# Designing a minibinder against a Paramecium OTU domain-containing protein

Target, an OTU domain-containing protein from Paramecium: MIDVKGDGNCLFRCVALALQGTQNTHHDFRLMCANIIQENQTLFKDKIHQGMLKQYDPQKDVFQQYVQQVQNGQIMGGLIELQALSLGLNVEFNVEGIGNKLLDIGLSHNPKKQIELCRIKNDKYKDGHYMFKKIHKIKKKK

Starting minibinder: NEEERRRVFKLMAKPLVDQILDEYDEYSEEARRKAEEWFVEARMRGQTRGLRRLLREFVRELLRAQ

Co-folded model of the target and the binder:
């Protein structure tokens, strides 16, 4: 289990670490995530509502505000972002500590790799924190 | 910035091209690079709609020629 910096980018730091061996490229994965959500509105629009925004402007589209807040770092990253990254990266996520929920079997038709994460919530990380466990290849029958 | 955008599009290209090339028994690494480059350049020009389908068509023609 590898811990990552607890600066609100932990999900993306875990993905960068899993795929590129460094946390340093986390911002690229955040931008990729925002792009994927934006490009797949039919998959994500009904999962996103104003209560998820960190700042709500009633004169602007809720979906577009969400995408921008993911992109600019106001939104830390969770289920929606895992689904988007799973779709765009063709990977499956398994997150321990949220239950046995598989996040992307329905969004990626044939994921090549599985990234295993652990999510903890405690006094230090009251809003949750992701840590990287491992990455491995998936057999095609799965 | 442009360097950032290009890096992001390269990240997006790799798995998409891999999925498309999985449909073929044989292909060169040059074909993979050309497909990835095609996608990145299309995105840099601002194209977003229908790119998966267009890329699949490009790859089909690329491999038919070789």
């Amino acid at each position: 289990m590898i811990d990552v910096k607890g600066d609100g980018n932990c999900l993306f730091r875990c993905v960068a670490l899993a795929l590129q061996g460094t946390q340093n490229t986390h911002h690229d994965f955040r931008l990729m995530c925002a792009n994927i959500i934006q490009e797949n509105q039919t998959l994500f629009k009904d999962k996103i509502h104003q209560g998820m925004l960190k700042q709500y402007d009633p004169q602007k589209d809720v979906f577009q505000q969400y995408v921008q807040q993911v992109q600019n770092g106001q939104i830390m990253g969770g289920l929606i972002e895992l689904q988007a990254l799973s779709l765009g990266l063709n990977v499956e996520f398994n997150v321990e500590g949220i239950g046995n929920k598989l996040l992307d079997i329905g969004l990626s038709h044939n994921p090549k790799k599985q990234i295993e994460l652990c999510r903890i919530k405690n006094d230090k990380y009251k809003d949750g924190h992701y840590m990287f466990k491992k990455i491995h290849k998936i057999k095609k029958k799965k | 910035n442009e360097e950032e955008r290009r890096r992001v599009f390269k990240l997006m290209a790799k798995p998409l091209v891999d999925q498309i090339l999985d449909e073929y028994d044989e292909y060169s690494e040059e074909a993979r690079r050309k497909a990835e480059e095609w996608f990145v350049e299309a995105r840099m020009r601002g194209q977003t709609r229908g790119l998966r389908r267009l890329l699949r068509e490009f790859v089909r023609e690329l491999l038919r020629a070789q």

All structures and outcomes here are computed, so experiments might tell a different story.

## Helix 1 and Arg43 against the target's helices

The first candidate combines E4R, R7M and R43Y, and is inferior to the starting design by the score. On binder helix 1, Arg7 loses its salt bridge to target Asp28, and position 4 leaves target Leu31 for Thr22 and Thr25. On helix 2, Tyr43 keeps the hydrogen bond to target Asn35 but cannot replace the salt bridge to Glu39. The binder shifts, and although its Arg5 picks up Asp28, its Val8 comes off target Leu31 and Met32.

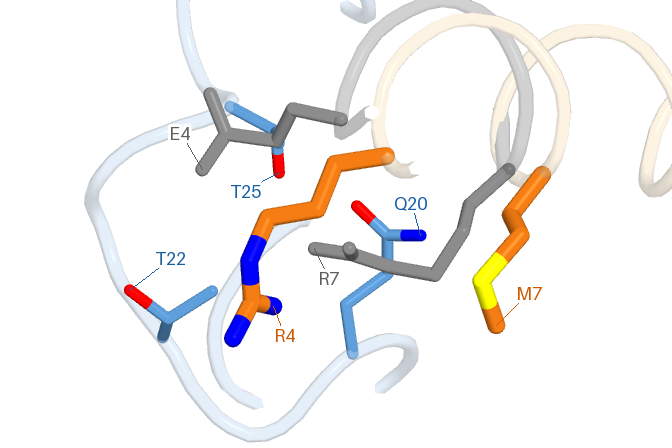
E4R and R7M near target Gln20, Thr22 and Thr25, with the old binder laid onto the new pose, old side chains gray, new ones orange and target residues blue. Throughout, dashed lines are the polar contacts of just the one model drawn; the description keeps to bonds found in a majority of the models.

With M12Q alone, the modelled interface deteriorates. Binder Met12 lies against target Met32; glutamine keeps that contact, adds Ile36 and hydrogen-bonds to Asn35. In this pose, the new bond may not repay the cost of taking an amide out of water.

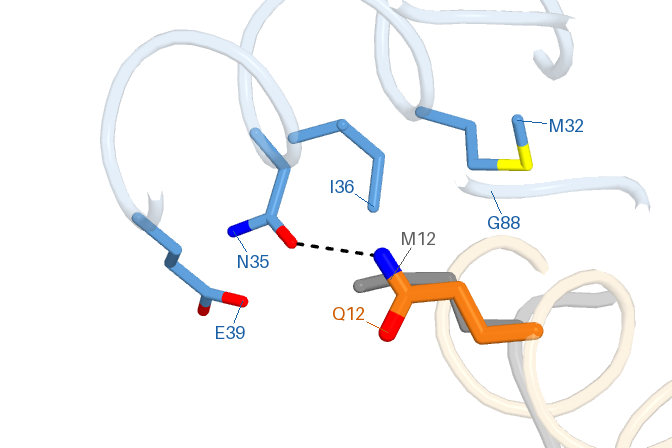
M12Q with target Met32, Asn35, Ile36, Glu39 and Gly88.

Together, R7H, P15V and Q19R are strongly disfavored by the calculation. They replace the binder residues that pair with target Asp28, rest on Leu89 and hydrogen-bond to Asn90. No reliable pose emerges, so the damage cannot be located.

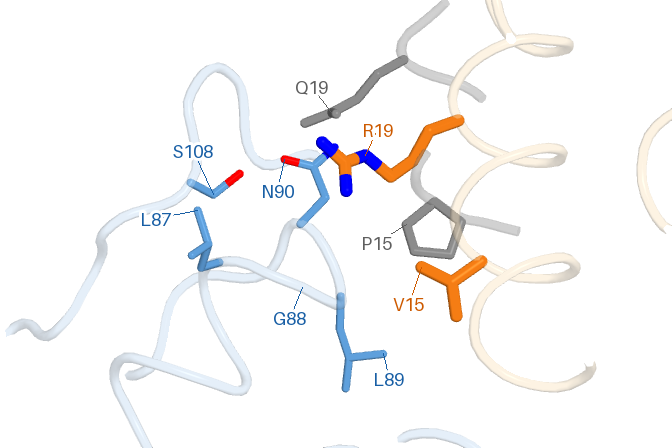
Q19R and P15V with target Leu87, Gly88, Leu89, Asn90 and Ser108.

E4D, V8I and R43A are predicted to be very harmful as a set, and again the binder cannot be placed with confidence. Alanine cannot reproduce Arg43's bonds to target Asn35 and Glu39, and isoleucine might crowd target Leu31 and Met32, but neither idea is tested separately.

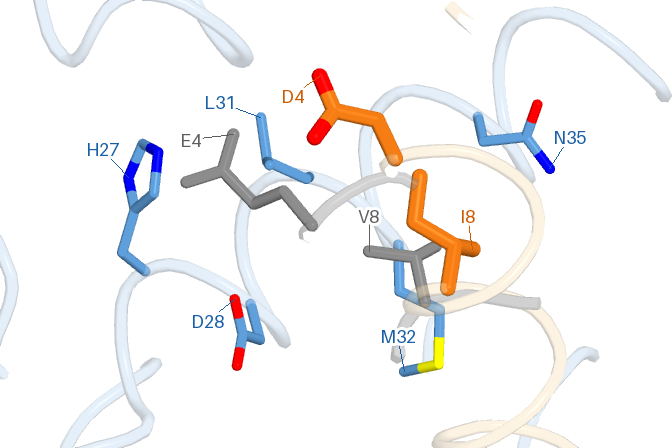
V8I and E4D with target His27, Asp28, Leu31, Met32 and Asn35.

## The patch around target Phe29 and its rim

The next candidate carries P15I, and the modelled interface improves greatly. Binder Pro15 reaches only target Leu89, whereas isoleucine spans Leu19, Phe29 and Leu89. It probably fills this hydrophobic patch better, and removing proline also restores a backbone NH to helix 1.

The pose adjusts, bringing binder Met12 onto target Gly88 and binder Leu16 onto Leu89. Binder Gln19 gains a hydrogen bond to the Leu89 backbone, while binder Asp22 loses its salt bridge to target Lys112. This becomes the best design so far.

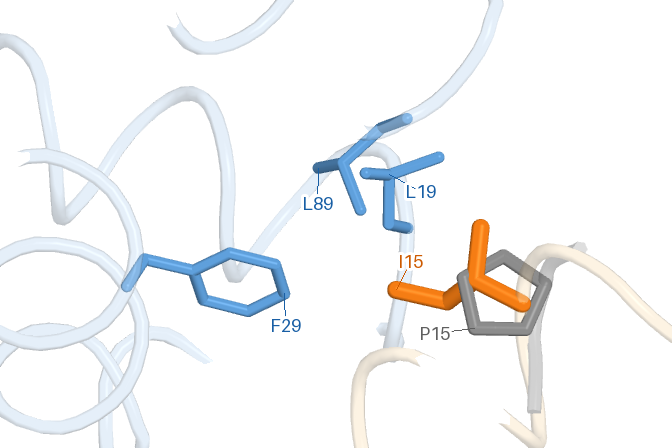
P15I with target Leu19, Phe29 and Leu89, the old binder laid onto the new pose.

L11V, one helical turn earlier, is predicted to be harmless but no improvement, so Leu11 stays. The shorter side chain loses target Gln20 while holding Phe29 and Met32, suggesting that those two hydrophobic contacts matter more.

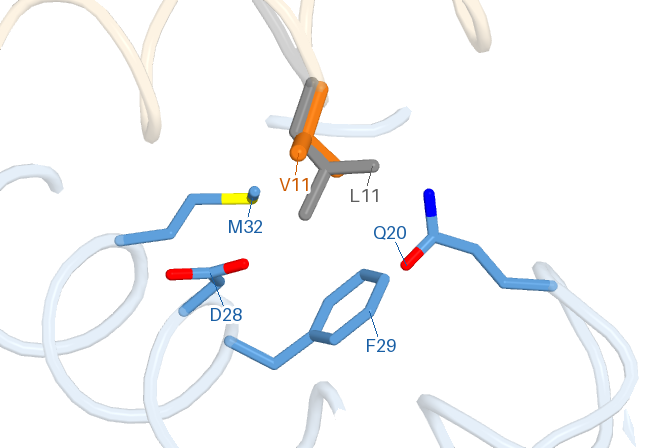
L11V with target Gln20, Asp28, Phe29 and Met32.

T48R, in a binder loop, leaves the score about level and is not kept. Threonine only grazes target Glu39, while arginine lies against it, forms a salt bridge and hydrogen-bonds to its backbone. Perhaps competition from water offsets these gains.

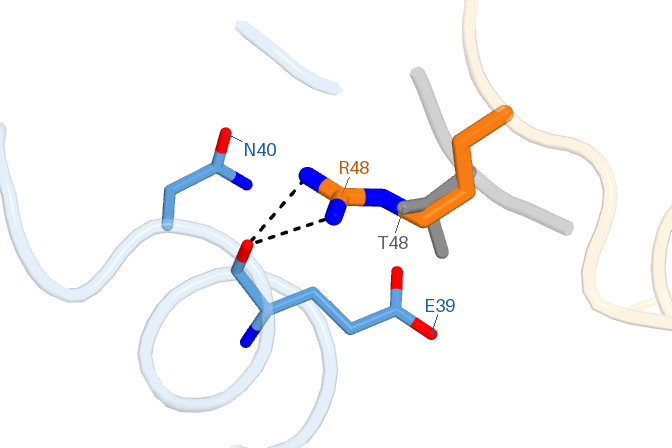
T48R with target Glu39 and Asn40.

L11W is far inferior by the score. The leucine fits against target Gln20, Phe29 and Met32, but with tryptophan there is no trustworthy pose. The likely explanation is that the indole is too large for this space.

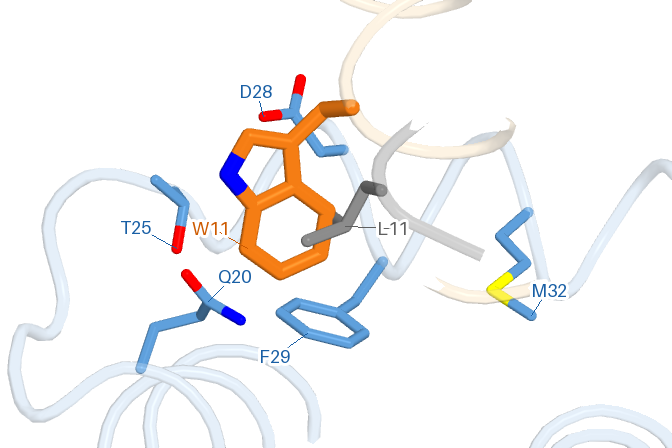
L11W with target Gln20, Thr25, Asp28, Phe29 and Met32.

For E4N, I15L and E23S together, the calculation shows no clear preference, and the best design so far stands. Binder Asn4 still meets target Leu31, and binder Leu15 covers the same three residues as isoleucine. Ser23 gives up the salt bridge Glu23 makes to target Lys112, which therefore looks dispensable.

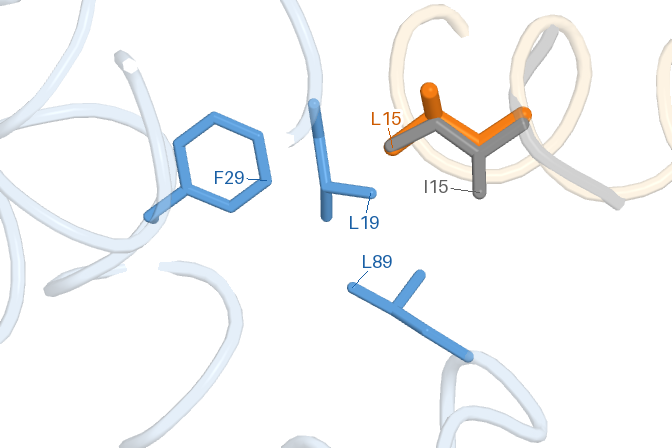
I15L with target Leu19, Phe29 and Leu89.

Combining E4V, L11N and I15T is predicted to do great harm, leaving no dependable pose. Both binder side chains that cover target Phe29 become polar. That plausibly undermines the hydrophobic contact, although the mutation at position 4 may contribute.

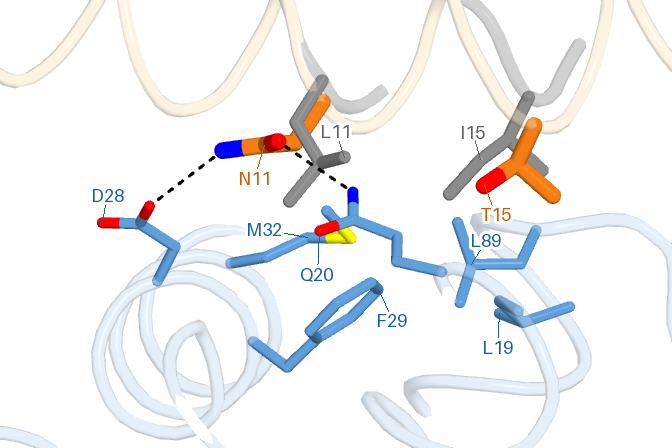
L11N and I15T with target Leu19, Gln20, Asp28, Phe29, Met32 and Leu89.

## Target Met32 and the Gly88–Asn90 stretch

E4H, M12G and Q19S make a candidate that the calculation disfavors. Binder His4 retains target Leu31, but glycine largely vacates Met12's place against target Met32, Ile36 and Gly88. Serine loses binder Gln19's hydrogen bonds to target Asn90 and the Leu89 backbone. Either loss could be responsible, as could glycine's poor helix propensity.

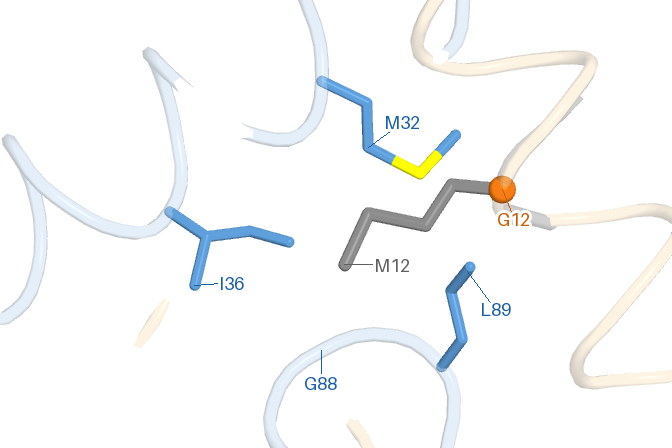
M12G with target Met32, Ile36, Gly88 and Leu89.

With R7Y, M12W and I15W, the modelled interface deteriorates sharply. Binder Tyr7 trades the salt bridge with target Asp28 for contact with Gln20, and Trp12 lies on target Leu31, Met32 and Asn35, hydrogen-bonding to the last. Trp15 abandons the Phe29 patch for target Ile36 and Gly88. The large rings seem to displace the helix, since binder Val8 also loses Met32 and binder Leu16 loses Leu89.

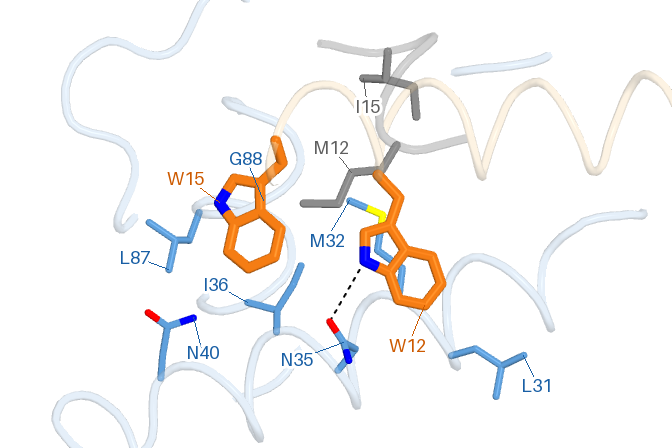
M12W and I15W with target Leu31, Met32, Asn35, Ile36, Asn40, Leu87 and Gly88.

The candidate with R7N, L11Y and I15F is much inferior by the score and yields no convincing placement. Two aromatic rings may overfill the space by target Phe29, but the arginine that pairs with target Asp28 disappears at the same time.

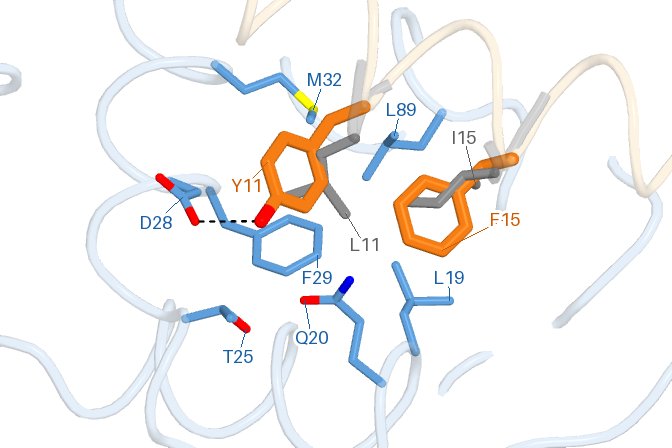
L11Y and I15F with target Leu19, Gln20, Thr25, Asp28, Phe29, Met32 and Leu89.

R7M, V8S and R43K are predicted to be roughly neutral together and are not carried forward. Binder Met7 merely brushes target Asp28, and Ser8 replaces valine's packing on Leu31 and Met32 with hydrogen bonds to the target backbone at Asp28 and Met32. Binder Lys43 preserves both links to target Asn35 and Glu39. The Asp28 salt bridge appears expendable, at least in this combination.

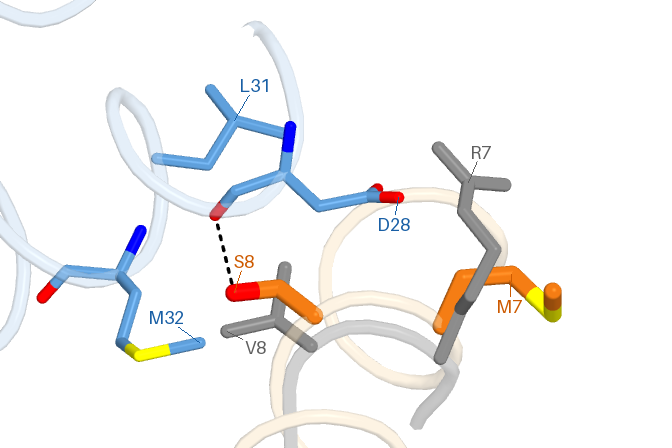
V8S and R7M with target Asp28, Leu31 and Met32.

M12Q, A42Q and R52I are jointly favored by the calculation, giving a new best design so far. Binder Gln12 stays on target Met32, loses Ile36 and hydrogen-bonds to the Gly88 backbone. Position 42, on helix 2, makes no lasting target contact before or after. On helix 3, Arg52's packing against target Asn90 gives way to light isoleucine contacts with Leu87, Gly88 and Asn90.

M12Q alone was disfavored in the Pro15 design, where its amide bonded to Asn35. The different partner may suit it better, but the gain could equally come from the other two mutations.

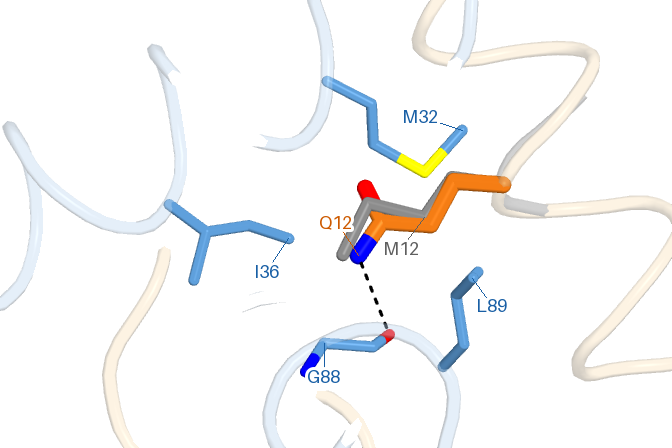
M12Q with target Met32, Ile36, Gly88 and Leu89.

E4P, L11F and L16H are heavily disfavored by the calculation. Binder Pro4 loses target Leu31, and His16 leaves Leu89. Binder Phe11 adds target Thr25 and Asp28 to leucine's contacts, yet binder Val8 comes off Met32, Ile15 loses target Leu19, and Gln12 switches from Gly88 to Asn35. New hydrogen bonds to Asn35, including one from binder Arg43, apparently cannot make up for the disturbed hydrophobic fit.

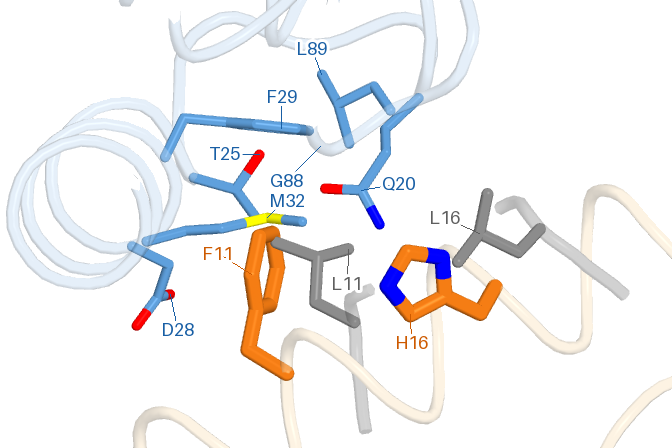
L11F and L16H with target Gln20, Thr25, Asp28, Phe29, Met32, Gly88 and Leu89.

## The whole interface

The best design overall carries M12Q, P15I, A42Q and R52I. It is far superior to the start by the score, and its interface is predicted with confidence.

Final sequence: NEEERRRVFKLQAKILVDQILDEYDEYSEEARRKAEEWFVEQRMRGQTRGLIRLLREFVRELLRAQ

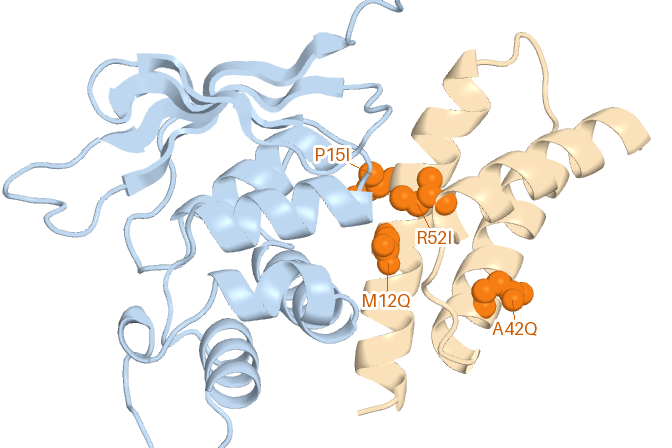
The final complex, with the target pale blue, the binder pale orange and side chains that differ from the start as orange spheres.

The predictions favor a helix that lays medium-sized aliphatic side chains across target Leu19, Phe29, Met32 and Leu89. That means isoleucine or leucine at binder position 15 and leucine or valine at 11, supported by Leu16 on target Leu89. Proline at 15 is best avoided. Every candidate with an aromatic residue at 11 or 15, or polar residues at both, fares much worse, though only L11W is tested alone.

Beside this patch, the better models have methionine or, depending on context, glutamine at binder position 12, reaching target Met32 and Gly88. They keep binder Gln19 bonded to target Asn90 and the Leu89 backbone, and arginine or lysine at binder position 43 facing target Glu39. Positions 4, 7, 8 and 23 appear more tolerant, and an extra salt bridge from position 48 brings no clear predicted gain. Above all, the predictions favor keeping the hydrophobic face of helix 1 seated over adding contacts around its edge.